A cysteine lies on a β-strand of the HutD/Ves family protein from Burkholderia contaminans, just beyond a short loop containing a proline. This strand and loop formed the centre of the site addressed by a 92-residue minibinder. Every structure described here, and every gain, loss or neutral effect, was a computational estimate rather than a measurement.

Target sequence: MSPTLIRSTTLVASPWKNGGGITREVASRENAWRVSIADIDRDGPFSRFDGIDRLLMVFDGTGMTLGDAGVLGKFDVARFPGEAPVTAHLADGPVRVFNLMTYRGAARASVDIVRAPGCWAVAADTALLLCAQGSVKVQAGPTFIALTPLDTLRIDKANPVEIAIEGDGVLVCTSLDTEADS

Starting binder sequence: MEELERYIRERVERMLERAGLPPEEVEVTLKEGKNSRGEPTYKVKVILQGQVYLVLYYPPEEVRELLEVAFRLFERVVEGLRREEEERRRRQ

Predicted complex (target, then binder):
Amino acid sequence: MSPTLIRSTTLVASPWKNGGGITREVASRENAWRVSIADIDRDGPFSRFDGIDRLLMVFDGTGMTLGDAGVLGKFDVARFPGEAPVTAHLADGPVRVFNLMTYRGAARASVDIVRAPGCWAVAADTALLLCAQGSVKVQAGPTFIALTPLDTLRIDKANPVEIAIEGDGVLVCTSLDTEADS
Amino acid sequence: MEELERYIRERVERMLERAGLPPEEVEVTLKEGKNSRGEPTYKVKVILQGQVYLVLYYPPEEVRELLEVAFRLFERVVEGLRREEEERRRRQ
């Protein structure tokens, strides 16, 4: 396995055209998947993405409603096709969200929330451990890495990996795989 | 499946008891499924007082062997929880 530390300070902020938020891409794989963090400070529609499935999780703020999905509080998840006309309505003030996009048929993903102290074990082409809250120390084999909010540890070729998580934070743990051609 | 889930719960409960922590609110879930590579897995979750502490994806044929490694990792989780409880009592 090959761990890569992605510090929050290296993430490039991309303001939305409508001024309602900022997106920071964490990691991606061309034609397969993209993981990003968005800060949303205004009600409004989400962009549409043909051929994309989305998973969206609020991890900071009071929450929001997302079309017919009901109210999403902290760590609640919504899944919807990228073609869907979805409008966000903030419950009270800005929210910060985790956004996972997969090209339909090209990638599969799973997302788990693990509180420190804890453990996560997975086999995947790519594992991403995003620190959503607090601070953690992560041990993956011989590697020890400290994470604070919006830092991400990326592990490629997790065959498998078992991750020990220490501290008092919360991780959003994502496994990502491309579909094999047969 | 009920046997394996009970085995995991009993092991976790014993580790909590040895550390002087209450075992009564342990929830263990064990579900069959597939991982993100499409391979058959057992997904094991251990939840204490509404918080998820372990999420493990193991192949069904190896799950019992691999759980022993996971229990050694869980001992570190239990020690962390014991330290938090000890600190909380000192602040009172």

In the starting model, strand 3 of the binder paired with the target through backbone hydrogen bonds to R115, C119 and A121. The binder's helix 2 lay against target P117, G118 and C119, and its R76 made a hydrogen bond to target Q139 and a salt bridge to E166. Each variant was built on, and compared with, the best design available at that point, called the template.

## Variant 1: Y53S

Relative to the template, Y53S was predicted to bind worse. Binder Y53, on strand 3, had rested against target R115 and P117 while its backbone bonded to C119. The variant could not be placed reliably on the target, so its contacts were unknown. Serine can make the same backbone bond, but it was probably too short to cover the loop. The starting design remained the template.

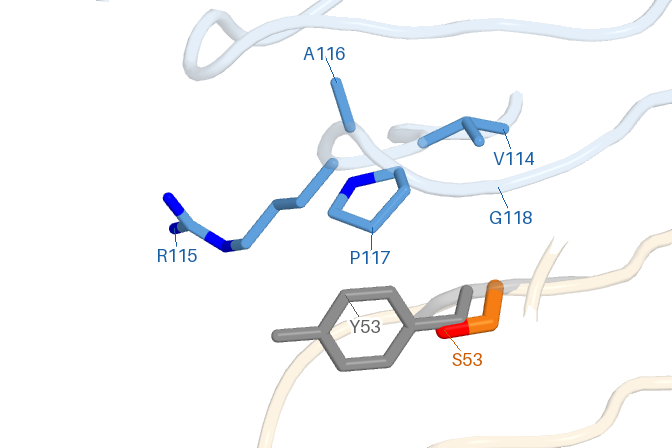
Y53S beside target R115, A116 and P117, with the old side chain in gray, the new one in orange and target residues in blue. The close-ups each come from a single predicted structure, whose polar contacts are dashed; a bond that most other predictions lack is treated as absent in the text.

## Variant 2: Y57L

Here Y57L lowered predicted binding sharply. Binder Y57, further along strand 3, had touched target D112 and hydrogen-bonded to it, while pairing with the backbone of A121. No dependable complex emerged with leucine. A branched, purely hydrocarbon side chain may have been a poor neighbour for the aspartate, having no polar group to offer it. The mutation was discarded.

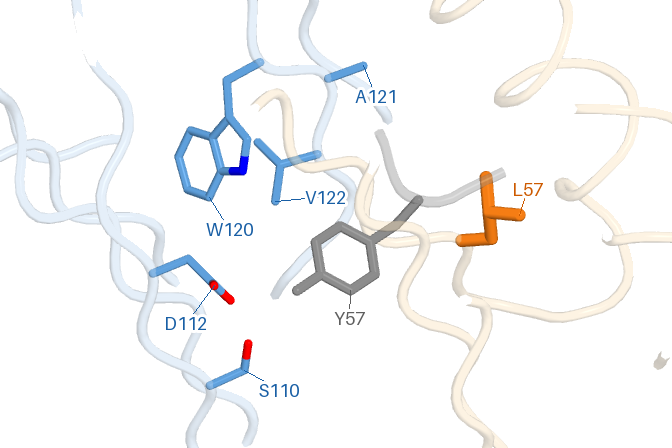
Y57L with target S110, D112, W120, A121 and V122.

## Variant 3: L81Y

The complex formed by the target and the binder bearing L81Y was likely much looser than with the template. Binder L81, on helix 2, had made no consistent contact with the target, and the variant's position was too uncertain to interpret. The contacts therefore did not explain the loss, although a bulky ring might have crowded the nearby target P117. Leucine was retained.

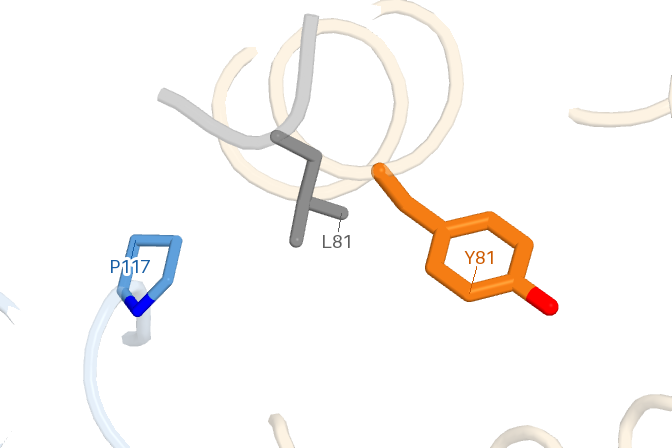
L81Y near target P117.

## Variant 4: Y53S and V55L

With Y53S and V55L, the binder's predicted hold on the target loosened. In addition to the loop contacts of Y53, this pair put at risk those of binder V55, which sat against target D112, V114 and W120 and shared backbone bonds with C119 and A121. The model settled on no convincing arrangement. Because Y53S alone had already been unfavorable, the effect of the longer leucine remained unclear. Neither mutation was kept.

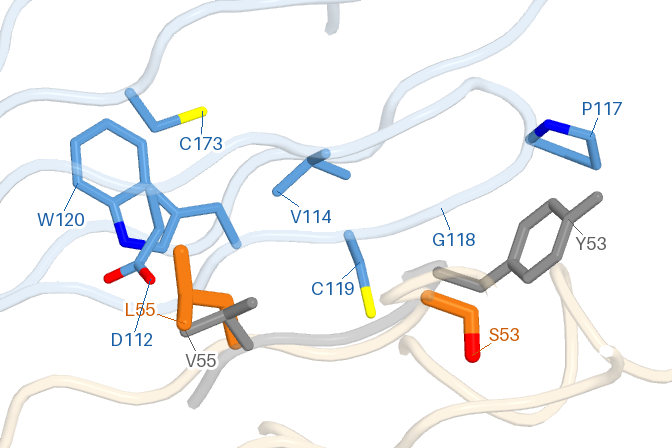
V55L and Y53S among target D112, V114, P117, C119 and W120.

## Variant 5: V52T and Y58I

Together, V52T and Y58I were a large gain for predicted binding. Both lay on binder strand 3. Threonine, which resembles valine in shape but carries a hydroxyl, preserved the backbone bond from position 52 to target R115. Y58 had leaned on target A121 and hydrogen-bonded to E162, whereas I58 made no lasting contact with the target.

These contacts did not account for the improvement. Both new residues are β-branched and suit strands, so a steadier strand was one possibility, but neither mutation was tested alone and neither could be credited. The double mutant became the template.

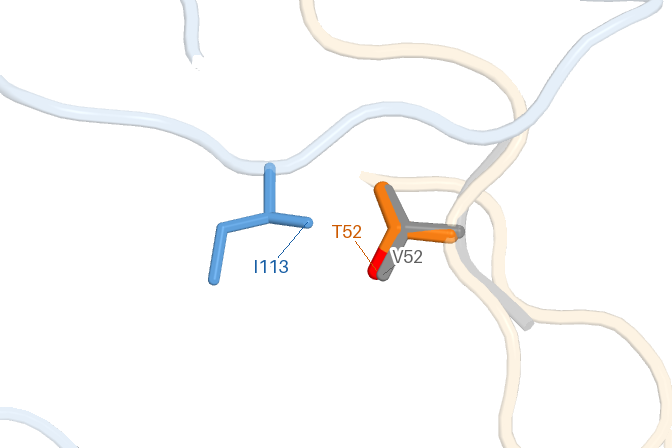
V52T beside target I113.

## Variant 6: V12A

The change was V12A, and its computed effect was a looser hold on the target. Position 12, on binder helix 1, had no regular contact with the target as either valine or alanine. Elsewhere, binder V69 came to touch target E162, which offered no explanation for a loss. Any effect was presumably indirect, and the template kept V12.

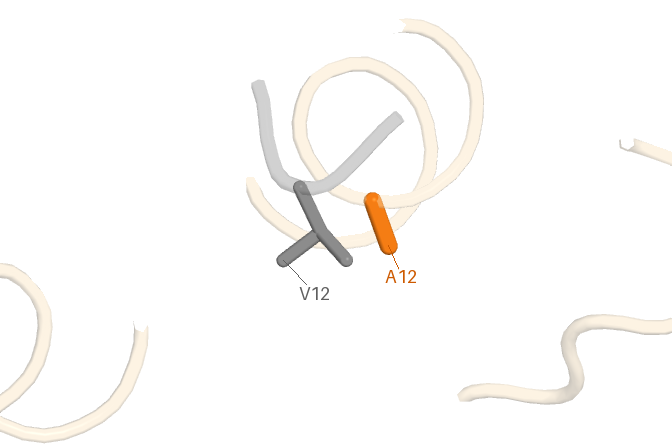
V12A, with no target residue close enough to be drawn.

## Variant 7: L81F

Relative to the template, L81F was expected to bind worse. In this template, binder L81 nestled against target P117, but phenylalanine only grazed it. A new contact between binder Y53 and target A116 did not compensate. Taken with L81Y, the result suggested that a rigid aromatic ring fitted this end of helix 2 less well than leucine, which was retained.

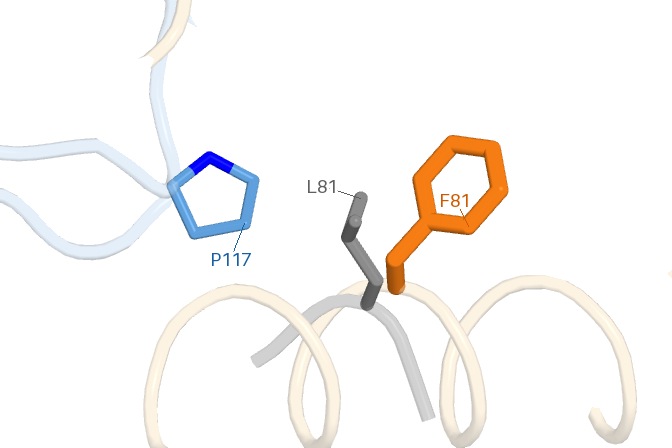
L81F next to target P117.

## Variant 8: Y57Q

Here Y57Q raised predicted binding. Binder Y57 had hydrogen-bonded to target D112 and lain against both D112 and V122. Glutamine gave up D112 but kept the V122 contact and the backbone bond to A121, and it extended the backbone pairing to A123. Meanwhile, binder K45 formed a salt bridge with D112. Binder S36 lost its hydrogen bond to target D177, and binder L56 and V77 lost contact with target A121 and P117, respectively.

The aromatic ring was evidently dispensable. Since leucine had fared badly on the earlier template, the position seemed to prefer a side chain with a polar end, and the slimmer glutamine may also have let the lysine reach D112. Y57Q entered the template.

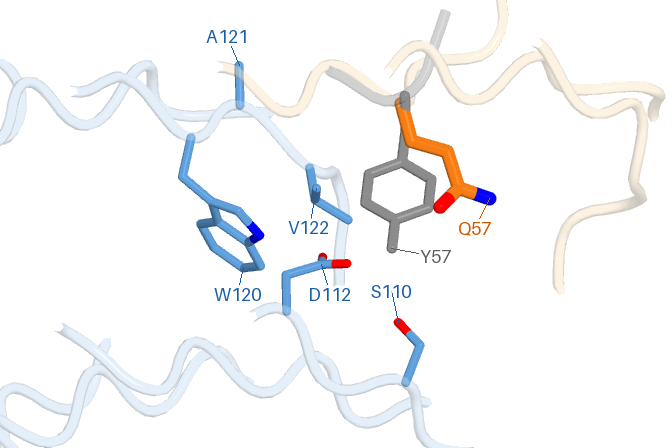
Y57Q with target S110, D112, W120, A121 and V122.

## Variant 9: Q51E and L54R

With Q51E and L54R, the complex was likely far looser than with the template. Binder Q51, on strand 3, had lain along target R115 and hydrogen-bonded to it, while binder L54 covered C119. The variant yielded no trustworthy pose. Glutamate could in principle pair with R115, whereas arginine would bring a charge to the largely nonpolar cysteine. That made L54R the more plausible cause, but the two effects were not separated. Both mutations were dropped.

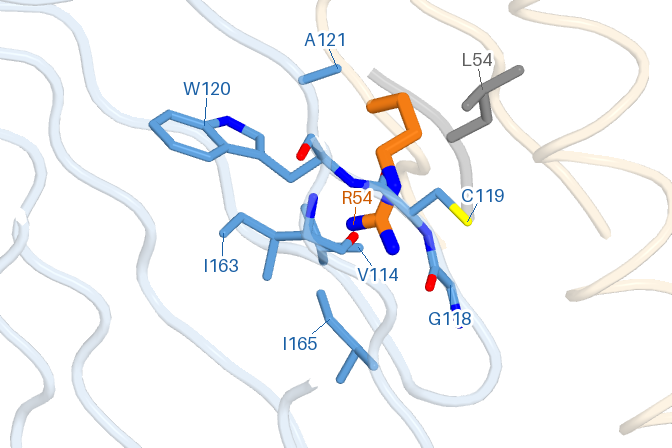
L54R, with the variant laid onto the earlier design's pose, near target C119, W120, A121, I163 and I165.

## Variant 10: R72H

With R72H, the modelled hold of the binder loosened greatly. Binder R72, on helix 2, had formed a salt bridge with target E162, while histidine made no persistent target contact. Being shorter and mostly uncharged at neutral pH, histidine was probably unable to replace that ion pair. Binder Q57 gained a hydrogen bond to the backbone of target A123, and binder V77 regained P117, but these did not offset the loss. Arginine stayed.

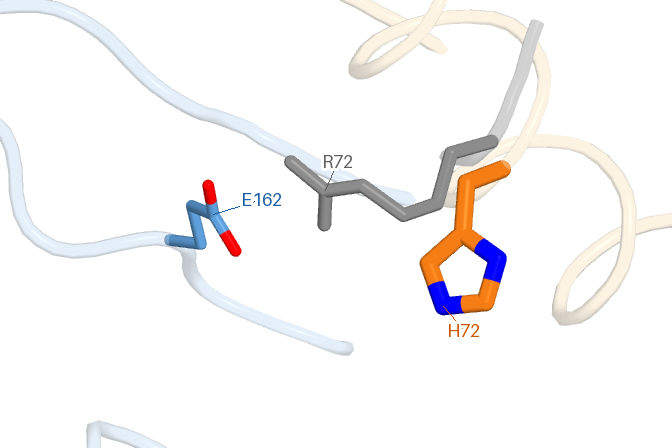
R72H opposite target E162.

## Variant 11: V77L

V77L was a large loss for computed binding. Binder V77, on helix 2, had sat directly against target G118, and the variant could not be positioned with any certainty. Glycine has no side chain, so a partner can approach its backbone closely. The extra length of leucine probably obstructed this close approach, and valine was kept.

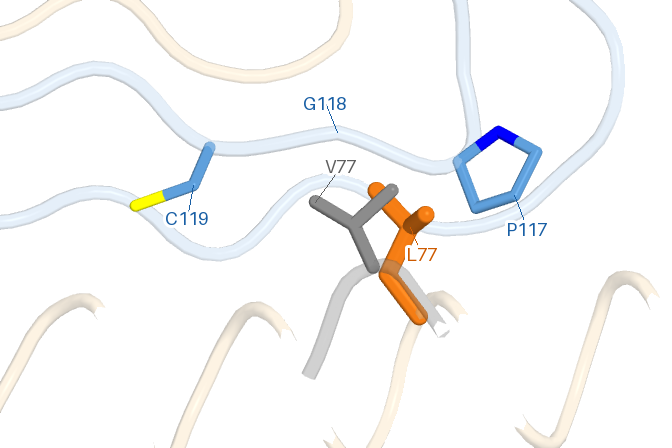
V77L facing target P117, G118 and C119.

## Variant 12: V55K

The mutation was V55K, and the predicted result was a much looser hold. Binder V55 had contacted target D112 and W120 in the middle of the paired strand, with backbone bonds to C119 and A121. No credible complex was found with lysine, despite the chance of pairing with D112. Compact, nonpolar valine probably suited both the strand and the tryptophan better than a long, charged chain. The template was unchanged.

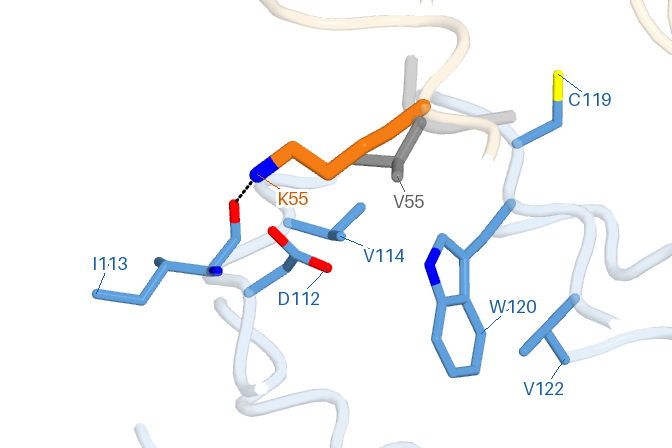
V55K among target D112, V114, W120 and V122.

## Variant 13: Y53R

Relative to the template, Y53R was predicted to bind better. Like tyrosine, the binder's new arginine lay against target R115 and P117 and kept the backbone bond to C119. It also added hydrogen bonds to the backbone of target R115, A116 and P117.

An arginine beside another arginine might have been expected to repel it, but the new bonds involved the main chain, whose carbonyl oxygens are good partners for a guanidinium group. Arginine thus seemed to combine the reach that serine lacked with bonding that tyrosine had not supplied. Y53R was carried forward.

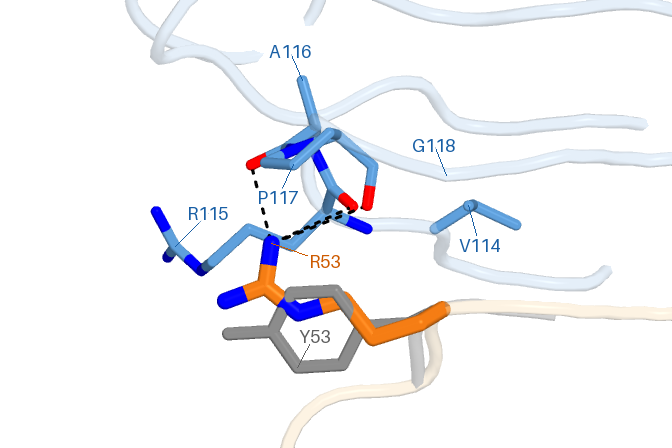
Y53R alongside target R115, A116 and P117.

## Variant 14: Q51Y and R53F

Here Q51Y and R53F lowered expected binding steeply. Binder Q51 had hydrogen-bonded to target R115, and binder R53 to the backbone from R115 to P117. With both replaced, the binding geometry became uncertain. Phenylalanine has no side-chain hydrogen-bond donor, and tyrosine may have been too bulky at position 51, but the loss could not be assigned to either alone. Both were discarded.

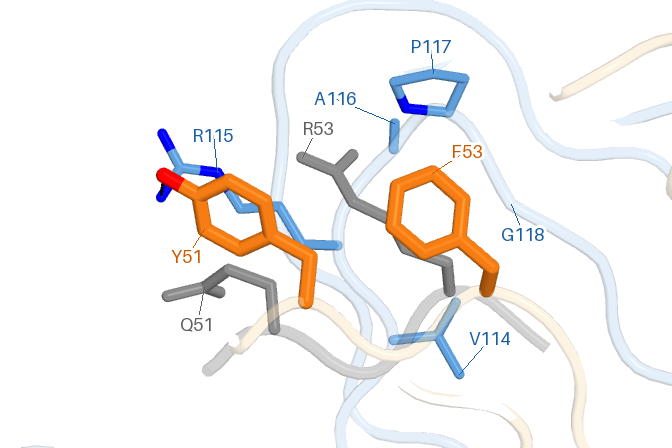
R53F and Q51Y around target R115, A116 and P117.

## Variant 15: V12A

The complex bearing V12A, now made on the newer template, was likely about as tight as that of the template itself. Binder position 12 again stayed clear of the target, although binder V77 picked up a contact with target C119. The earlier penalty did not recur, so the effect may have depended on the surrounding sequence, for reasons the contacts did not reveal. V12 was retained.

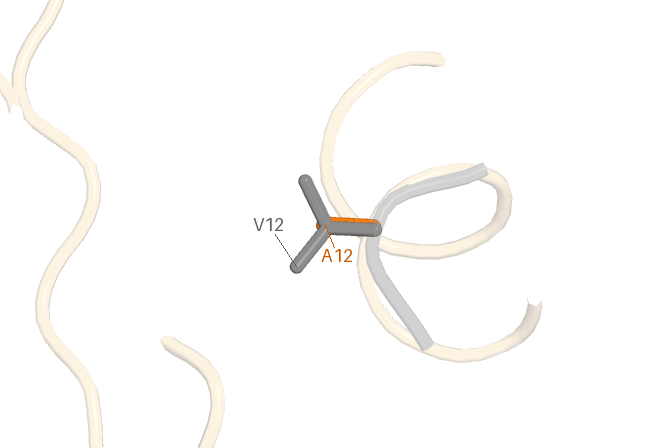
V12A, shown without target residues because none lies near enough.

## Variant 16: L54F and V55N

With L54F and V55N, the computed hold on the target weakened greatly. Binder L54 had covered target C119, and binder V55 had contacted D112 and W120 while pairing with the target backbone. The variant had no well-defined place on the target. Phenylalanine may have crowded the cysteine, and asparagine is polar and a poor strand former, so either or both could have been responsible. Neither was adopted.

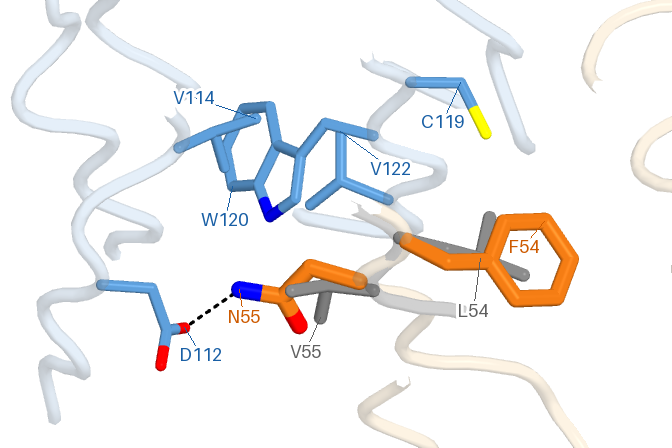
V55N and L54F near target D112, V114, C119 and W120.

## Variant 17: E13R

E13R was essentially neutral for predicted binding. Neither glutamate nor arginine at this position on binder helix 1 engaged the target. The charge reversal was probably too remote from the interface to matter, and the template kept E13.

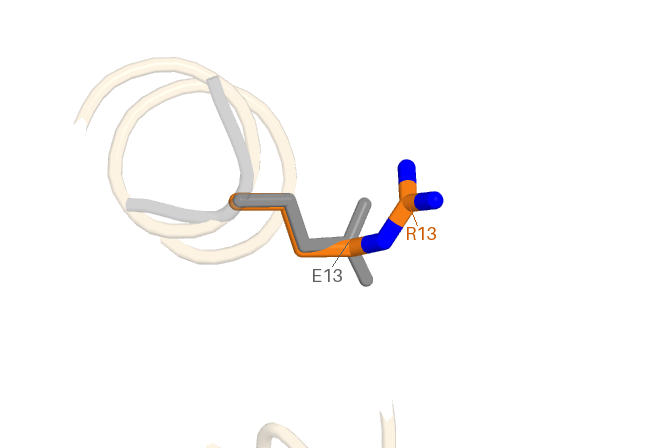
E13R, with no target residue within drawing range.

## The resulting design

The best design was variant 13, which carried V52T, Y53R, Y57Q and Y58I. Its interface was modelled with confidence, and it was predicted to bind far better than the starting design.

Final binder sequence: MEELERYIRERVERMLERAGLPPEEVEVTLKEGKNSRGEPTYKVKVILQGQTRLVLQIPPEEVRELLEVAFRLFERVVEGLRREEEERRRRQ

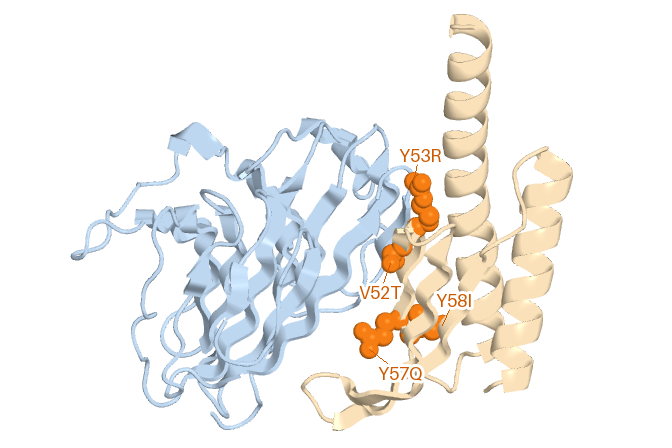
The whole final complex, with the target in pale blue, the binder in pale orange and the side chains that differ from the start as orange spheres.

## What the target favored

The predictions favored a binder strand paired with the target backbone at R115, C119 and A121. Along that strand, binder position 53 did best as arginine, long enough to lie on the R115–P117 loop and able to bond to its backbone. Position 57 did best as polar glutamine, with binder K43 and K45 pairing with target D112. Nonpolar L54 and V55 covered target C119 and W120, and Q51 bonded to R115, although replacements at 51 and 54 were tested only in pairs. T52 and I58 were favored as a combination.

On helix 2, the predictions favored a positive R72 opposite target E162, a small V77 against G118 and an aliphatic L81 against P117. Binder L73, on target C119, and R76, reaching Q139 and E166, also belonged to the interface but were never varied.

The choices to avoid, by these estimates, were serine at binder position 53, lysine at 55, leucine at 57 or 77, histidine at 72 and aromatic rings at 81. Every pair of mutations that disturbed L54 or V55 was also unfavorable, and the helix 1 mutations, away from the target, brought no predicted gain.